Designing a helical minibinder against a tRNA methyltransferase

The site on this tRNA (cytidine(34)-2'-O)-methyltransferase from Paracoccaceae bacterium posed a mixed chemical problem. Acidic side chains lay among prolines, aromatic rings and loops with exposed backbone, so a binder had to cover nonpolar patches while giving the polar groups beside them suitable partners. The structures and binding effects here all came from computation, so they are presumably sensible estimates, but none was measured.

The target sequence was: MTRKLHLAAFQTDFAHNLGSMIRLCACFGVTLDIIEPCGFPLSQKSLKEAALDYSDQCEMILHSDWSEFKEYSKNRRLILLSTKAKRSLWDFNFNLNDTLIMGRETQGVPDYVLDQCDSAVTIPMPGGGRSLNVAISAGIAISEATRKLKFK

The starting binder, 89 residues long, was: PTREEDEREVLDFLDYFEEKFIGGSKRIVERARRKVEEGIRAGKSPSELAKEVRYAVEEIVENAKWYALQARRLEEEIRENERERRRRQ

Predicted structure:
Amino acid sequence: MTRKLHLAAFQTDFAHNLGSMIRLCACFGVTLDIIEPCGFPLSQKSLKEAALDYSDQCEMILHSDWSEFKEYSKNRRLILLSTKAKRSLWDFNFNLNDTLIMGRETQGVPDYVLDQCDSAVTIPMPGGGRSLNVAISAGIAISEATRKLKFK
Amino acid sequence: PTREEDEREVLDFLDYFEEKFIGGSKRIVERARRKVEEGIRAGKSPSELAKEVRYAVEEIVENAKWYALQARRLEEEIRENERERRRRQ
Repeated sequence: MTRKLHLAAFQTDFAHNLGSMIRLCACFGVTLDIIEPCGFPLSQKSLKEAALDYSDQCEMILHSDWSEFKEYSKNRRLILLSTKAKRSLWDFNFNLNDTLIMGRETQGVPDYVLDQCDSAVTIPMPGGGRSLNVAISAGIAISEATRKLKFK
Repeated sequence: PTREEDEREVLDFLDYFEEKFIGGSKRIVERARRKVEEGIRAGKSPSELAKEVRYAVEEIVENAKWYALQARRLEEEIRENERERRRRQ
């Protein structure tokens, strides 16, 4: 197994966005860290509903809270995707030991999370848009990271 | 859902809350304590050590707000179920 890149979903508000990220990770061979609490109860039933047919194809790790995720990830580099970051996604050098963190749909991440991330990157939006759907943003970020890691 | 199913869901929420929030909060504090103890041995300043306490407490507070919201949603769901049962009588 050579899958080392992770996507982390921080307290996702809506089940359909989590389902989209599960599909993304299944297709890209990326491990998904799900950081509770989510905006919906995360049970085996709700996870099947959110994941549709992809739950068996995605390596998923459930973390009961940020502190548990942080301990699990102590030897990984944590990269926050944020519209507030100054560094462009396109200029970022990824490592296989990276975890890309997606914040909540409307609130992003709280300060205690931001303070504990190693770096932050933004997706440039030359068309002037304010933000993208969280799952679409995850797709763009995972695609770019995968491309750079494969074509170094 | 039946009245008995609603009663089980209420009890299940208490079990869920106890496991995930109460138990989770204890683990958050335990990890913070370990990081503080390691920091003391490494000679970190007290202000650096105090950050670990702030991080732990802020996380627990944010989680508590989430569970309060879920408890309200549960109550609303149960009241809706009760209305539906009365309409079918």

The binder's second helix made most of the starting contacts, reaching from the target's Y112, D115 and Q116 to its P37 to G39 loop. The first helix added salt bridges from K20 and R31 to the target's E36 and D65, respectively. Each candidate was built on and compared with the best design up to that point, called the parent sequence. Every substitution is in the binder.

The first candidate, F13->W, was predicted to associate with the target about as readily as the parent sequence. Neither ring held a steady target contact from this spot in the first helix, so the larger one apparently had little to offer. Binder N63 picked up packing against target P37, but the substitution was not kept.

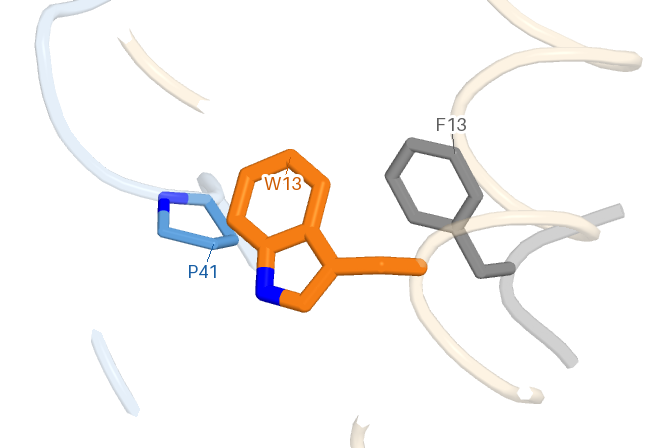
F13->W near target P41, with the old side chain gray, the new one orange and target residues blue. The close-ups each come from a single predicted structure, whose polar contacts are dashed; the text follows the consensus of the predictions, so the two can differ.

Under Y55->D, predicted binding was greatly improved. The tyrosine, in the second helix, had packed against target Y112, D115 and Q116, whereas the short aspartate only grazed Y112 and Q116. Elsewhere, binder F13 and Y16 gained contact with target P41 and binder N63 with P37, while binder I28 left target S67. The local loss of packing did not explain the gain, though the binder may have settled better against the proline-bearing loop. This became the parent sequence.

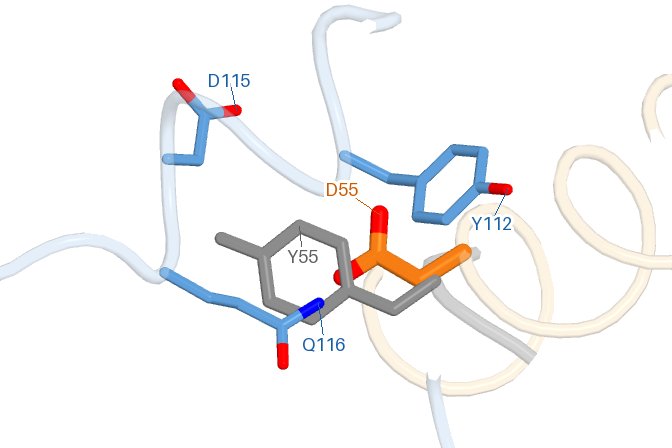
Y55->D beside target Y112, D115 and Q116.

R73->Y rendered the binder far less potent in the prediction. The arginine, further along the second helix, had formed a salt bridge with target D13 and a hydrogen bond to the backbone of G39. Tyrosine just brushed G39, and binder F13 came off target P41. A long, flexible, positive hydrogen bond donor probably suited this loop edge better than a rigid ring.

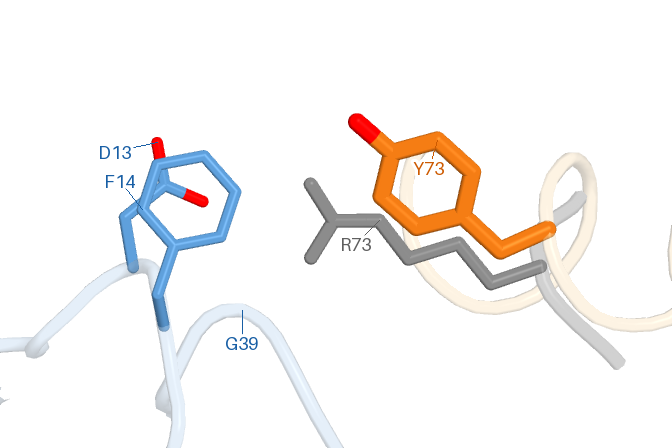
R73->Y with target D13, F14 and G39.

With E58->D, Y67->G and R73->P together, the binder's modelled hold was much weaker, and no reliable complex emerged. In the parent sequence, E58 had skimmed target Y112, Y67 had packed against P37, and R73 had bonded to D13 and G39. Glycine and proline both tend to destabilize helices, so the second helix itself may have suffered, but the blame could not be divided.

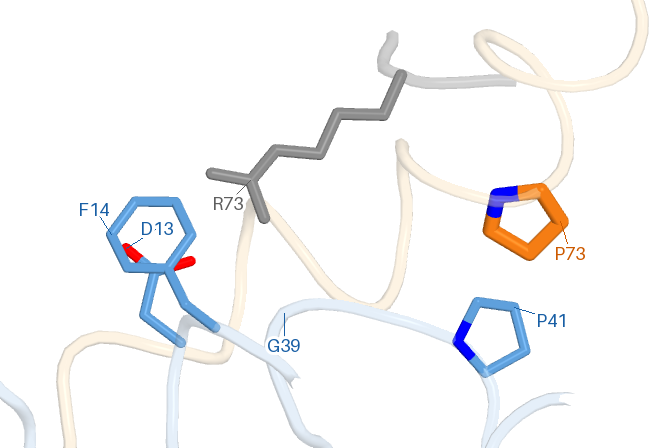
R73->P laid onto the parent sequence's pose, with target D13, F14, G39 and P41.

The candidate with W66->K and R73->H was predicted to perform worse than the parent sequence. The binder's tryptophan had hydrogen bonded to target Q11 and covered D13, P37, C38, G39 and R104. Lysine kept much of that packing, bonded to the Q11 backbone and formed a salt bridge with D13. Histidine, however, lost the arginine's bonds and scarcely reached G39, and binder F13 left target P41. Moving the D13 salt bridge to position 66 apparently did not make up for the losses.

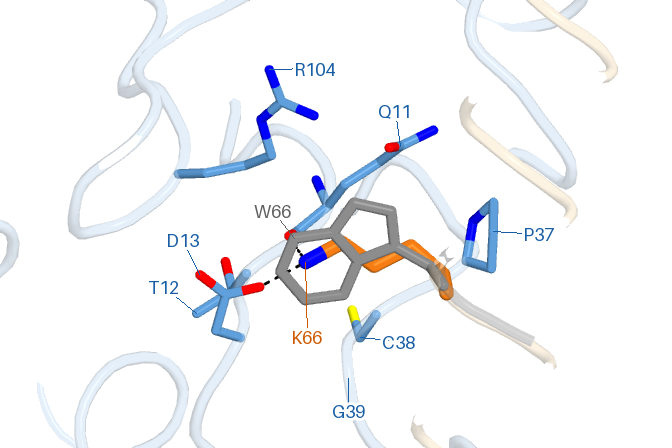
W66->K among target Q11, D13, P37, C38, G39 and R104.

The sequence containing N63->L and Y67->F was expected to bind far more loosely, and its placement on the target was uncertain. Both original residues had packed against target P37, and N63 had also hydrogen bonded to Q11. The substitutions roughly preserved size while removing an amide and a hydroxyl. Losing the bond to Q11 was a plausible cause, though neither change was tested alone.

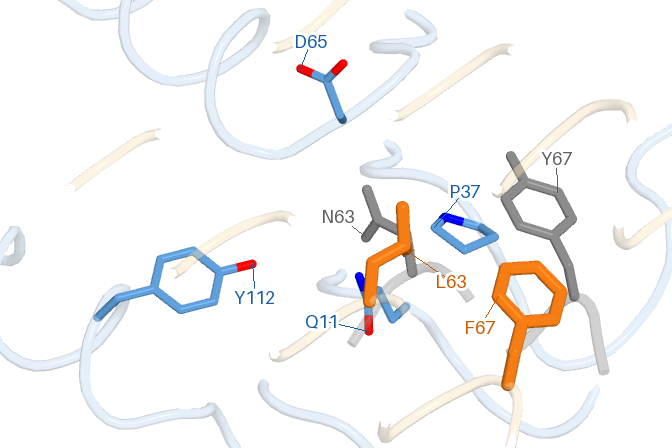
N63->L and Y67->F with target Q11, P37, D65 and Y112.

The variant with K20->R and R73->Y was predicted to associate much less readily than the parent sequence, with no dependable binding arrangement. K20 had paired with target E36, which arginine could in principle also do. Since R73->Y had already been very costly alone, this result said little about position 20.

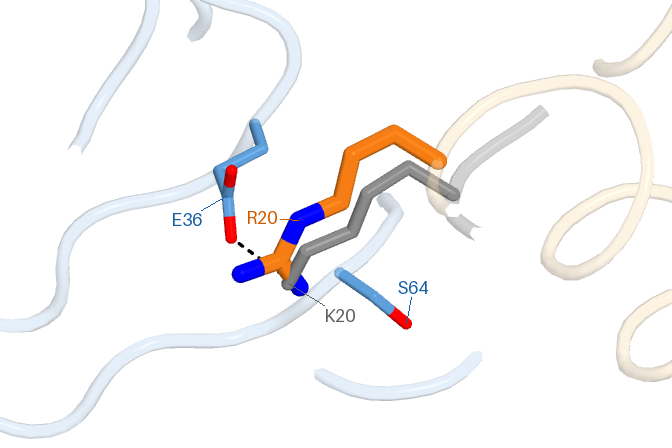
K20->R near target E36 and S64.

Computed binding under Q70->H was severely impaired. The glutamine had hydrogen bonded to the backbone of target C38 and F40 while lying against G39, F40 and P41. Histidine bonded and packed only at G39. Binder Y16 and K20 gained contacts around target E36, but binder F13 lost target P41, binder W66 lost G39, and binder E62 lost its salt bridge with R104. Glutamine's flexible amide, which both donates and accepts hydrogen bonds, probably matched this loop in a way the ring could not.

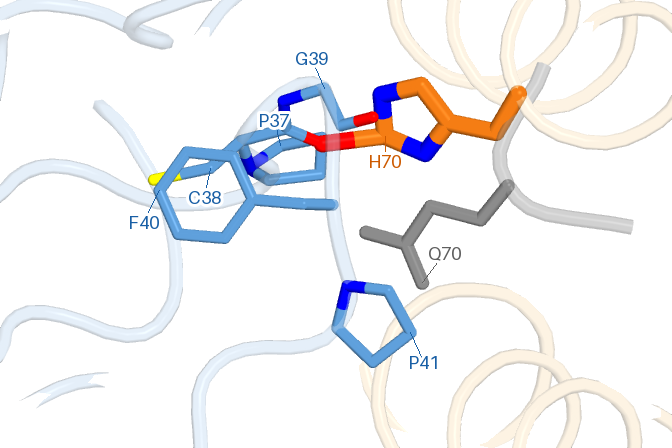
Q70->H against the target loop from P37 to P41.

Combining N63->D and Q70->H made the binder far less potent by prediction, leaving no credible docked structure. Aspartate removed the donor group of N63, the partner of target Q11, and put a negative charge beside P37. That may have added to the damage, but histidine at 70 had been enough for a large loss.

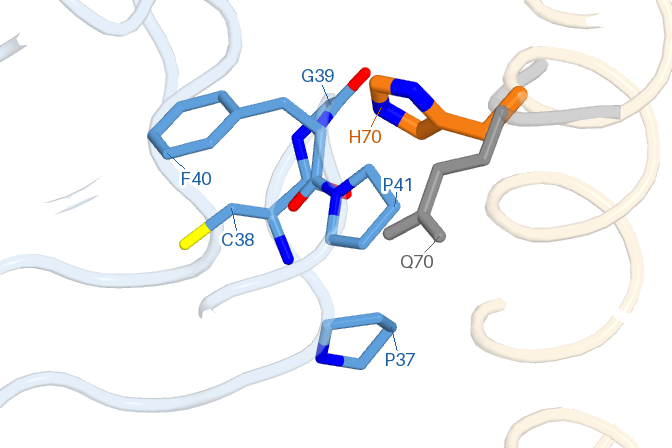
Q70->H laid onto the parent sequence's pose, with target P37 through P41.

In the E59->D variant, the predicted hold on the target was much weaker, and the binder found no convincing position. E59 had hydrogen bonded to the backbone of target W66 and S67 and packed against both, as well as Y112, despite the like charge of target D65 nearby. Aspartate has the same charge but is one methylene shorter, so it probably could not reach those backbone groups.

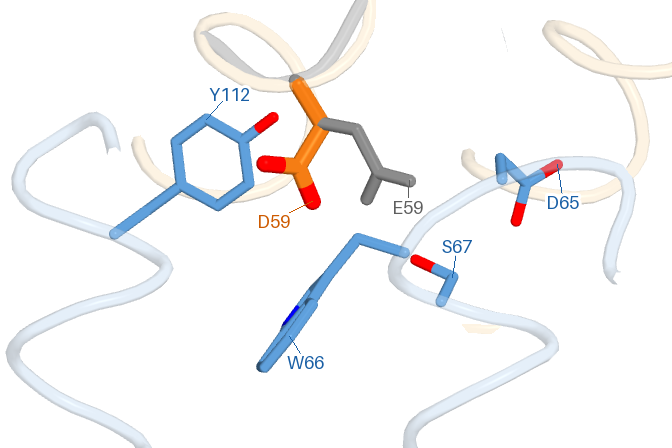
E59->D laid onto the parent sequence's pose, with target D65, W66, S67 and Y112.

The candidate carrying Y16->M and R73->I performed far worse than the parent sequence in the prediction and gave no trustworthy complex. Methionine replaced a ring that had rested on target P41, and isoleucine could not reproduce the arginine's side-chain bonds to D13 and G39. The result fitted the other losses at 73 and left the importance of Y16 open.

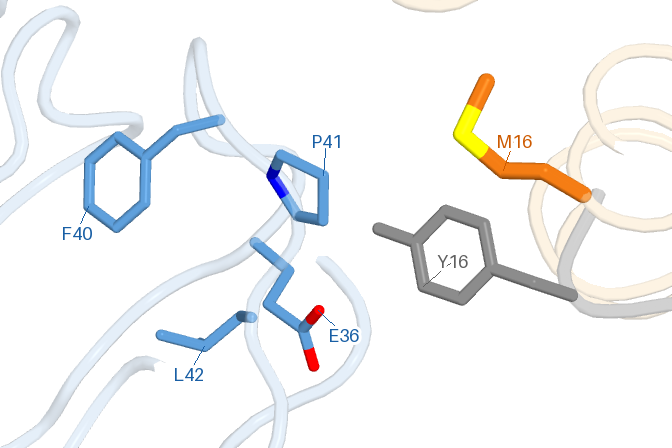
Y16->M with target E36, F40, P41 and L42.

The sequence with R41->E and W66->M was predicted to bind more tightly. Position 41, in the first helix, had no steady target contact before or after. Methionine packed against target Q11, P37 and C38, giving up the tryptophan's hydrogen bond and wider coverage. Binder F13 also lost target P41, and R73 lost its salt bridge with D13, so neither contact looked indispensable. A flexible nonpolar side chain may have fitted better at 66, or the charge reversal at 41 may have helped indirectly. Both were carried into the new parent sequence.

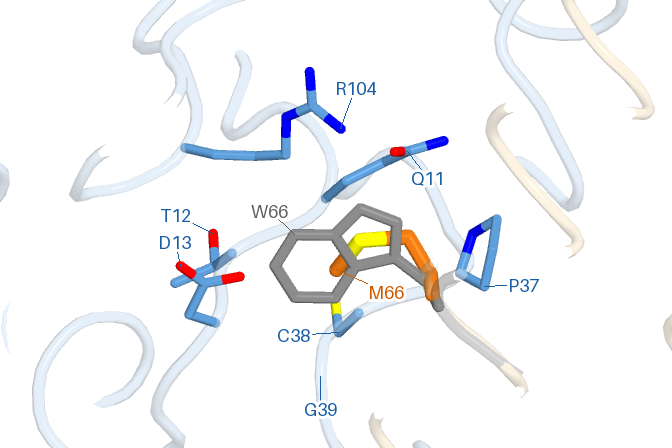
W66->M among target Q11, D13, P37, C38, G39 and R104.

The variant combining E58->D, N63->T and M66->R was expected to associate far less readily than this parent sequence. Aspartate loosened the contact with target Y112, and threonine kept P37 but lost the hydrogen bond to Q11. Arginine bonded to the backbone of Q11 and P37 and paired with D13, but it gave up C38 and sat near the positive target R104. Repulsion there and the missing N63 amide were both possible causes.

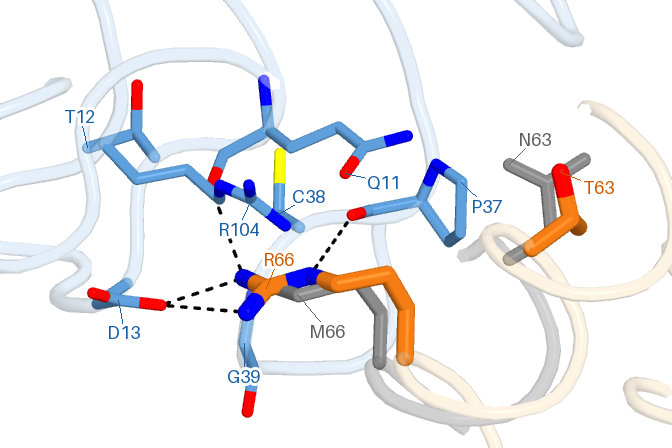
M66->R and N63->T with target Q11, D13, P37, C38 and R104.

Under K20->D, E58->D and E59->L, modelled binding was badly impaired, and no well-defined complex formed. Aspartate at 20 put a negative charge where lysine had paired with target E36, and position 58 was shortened beside Y112. Leucine at 59 had no side-chain group to bond with target W66 and S67. That loss fitted the earlier sensitivity of E59, although repulsion at E36 could also have contributed.

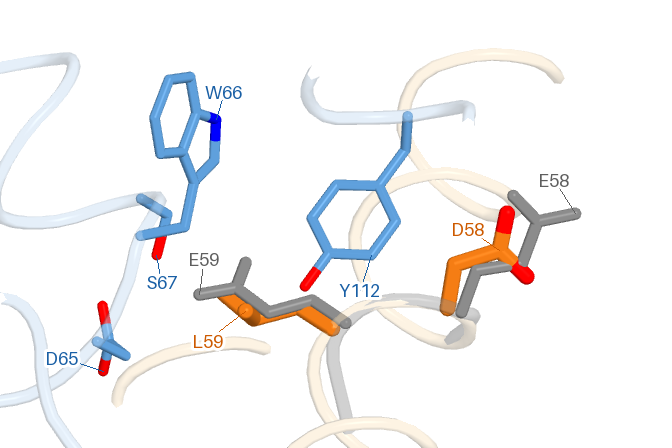
E59->L and E58->D laid onto the parent sequence's pose, with target D65, W66, S67 and Y112.

Together, E58->I, M66->Q and Q70->Y left the binder much less potent in the prediction. Isoleucine still packed against target Y112, and glutamine at 66 kept the methionine's packing while bonding to D13 and the Q11 backbone. Tyrosine at 70 touched F40 and P41 but lost the backbone hydrogen bonds. Binder L69 gained target D13, while E59 lost its packing on target S67. Given the histidine result, a ring at 70 was the likeliest culprit.

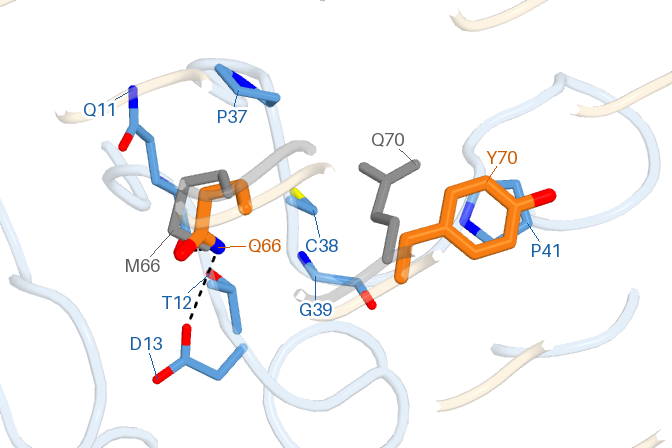
M66->Q and Q70->Y with target Q11, D13, P37, C38, G39 and P41.

With E58->D alone, the binder's computed hold was essentially unchanged, and the parent sequence stayed. Both acids packed against target Y112. The shortening that was so costly at 59 was tolerated next door, suggesting that the earlier losses involving E58->D came mainly from its companion substitutions.

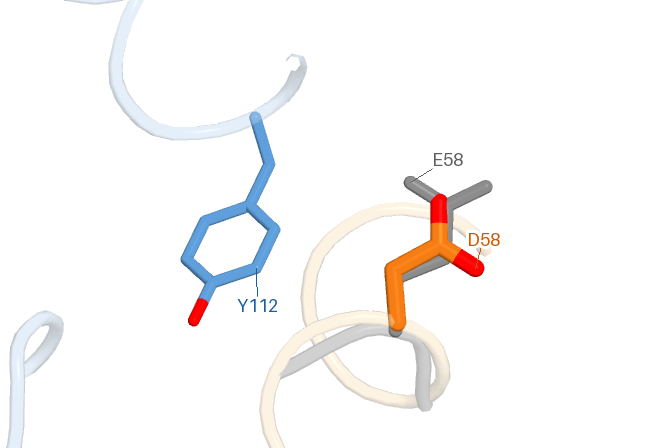
E58->D beside target Y112.

The candidate with K20->Y, E58->D and M66->F was predicted to perform far worse than the parent sequence, and its binding position was unresolved. Tyrosine removed the charge paired with target E36, and phenylalanine put a rigid ring where methionine had met Q11, P37 and C38. With E58->D tolerated alone, suspicion fell on the rings, though bulk was an incomplete explanation because tryptophan had fitted at 66.

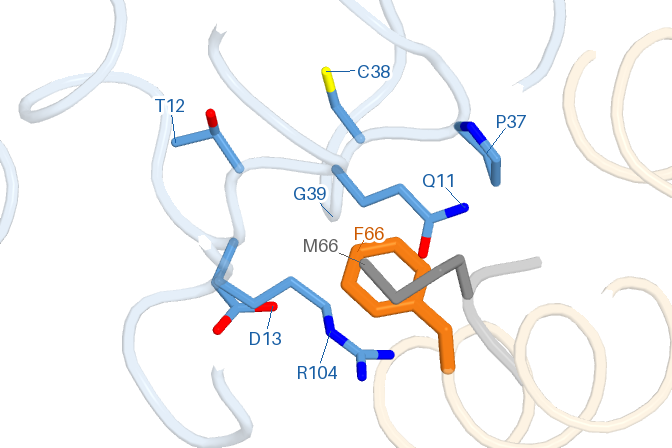
M66->F among target Q11, D13, P37, C38, G39 and R104.

The sequence containing D12->E, K20->M and D55->Y was predicted to bind more tightly and became the parent sequence. Position 12 had no steady target contact with either acid. Methionine at 20 traded the salt bridge with target E36 for packing against S64, and the restored tyrosine again covered Y112, D115 and Q116. Binder R54 and R73 regained salt bridges with target D115 and D13, respectively, while R73 stopped touching F14. No single substitution could be credited. Since removing this tyrosine had helped earlier, its value may have depended on the rest of the sequence.

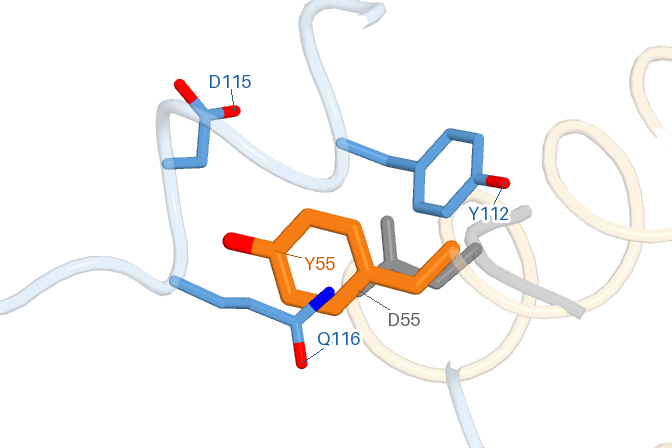
D55->Y beside target Y112, D115 and Q116.

That design was the best overall, with a confidently modelled interface and far better predicted binding than the start. It differed from the starting binder by D12->E, K20->M, R41->E and W66->M.

Its sequence was: PTREEDEREVLEFLDYFEEMFIGGSKRIVERARRKVEEGIEAGKSPSELAKEVRYAVEEIVENAKMYALQARRLEEEIRENERERRRRQ

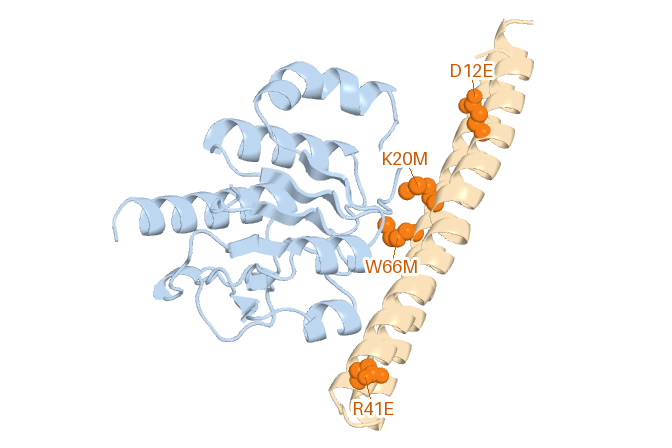
The final complex, with the target pale blue, the binder pale orange and side chains that differ from the start as orange spheres.

For this target, the predictions favored binder side chains able to reach exposed backbone. The clearest cases were glutamate at 59 against target W66 and S67, glutamine at 70 against the C38 to P41 loop, and arginine at 73 against G39 and D13. Combined substitutions gave weaker support for an amide at 63 beside target Q11 and a flexible nonpolar residue at 66 against P37 and C38.

Around these, the best design used Y16 and Y67 to cover target P41 and P37, and M20 to pack against S64. Its R31, R54 and E62 paired with target D65, D115 and R104, respectively, although those pairings were never tested directly. Position 58 accepted either acid, and 55 appeared in improved designs as both aspartate and tyrosine. The predictions argued against shortening E59, putting a ring at 70 or replacing R73 and, less directly, against glycine or proline in the second helix. They also gave no reason to trade those backbone bonds for extra polar contacts at 66.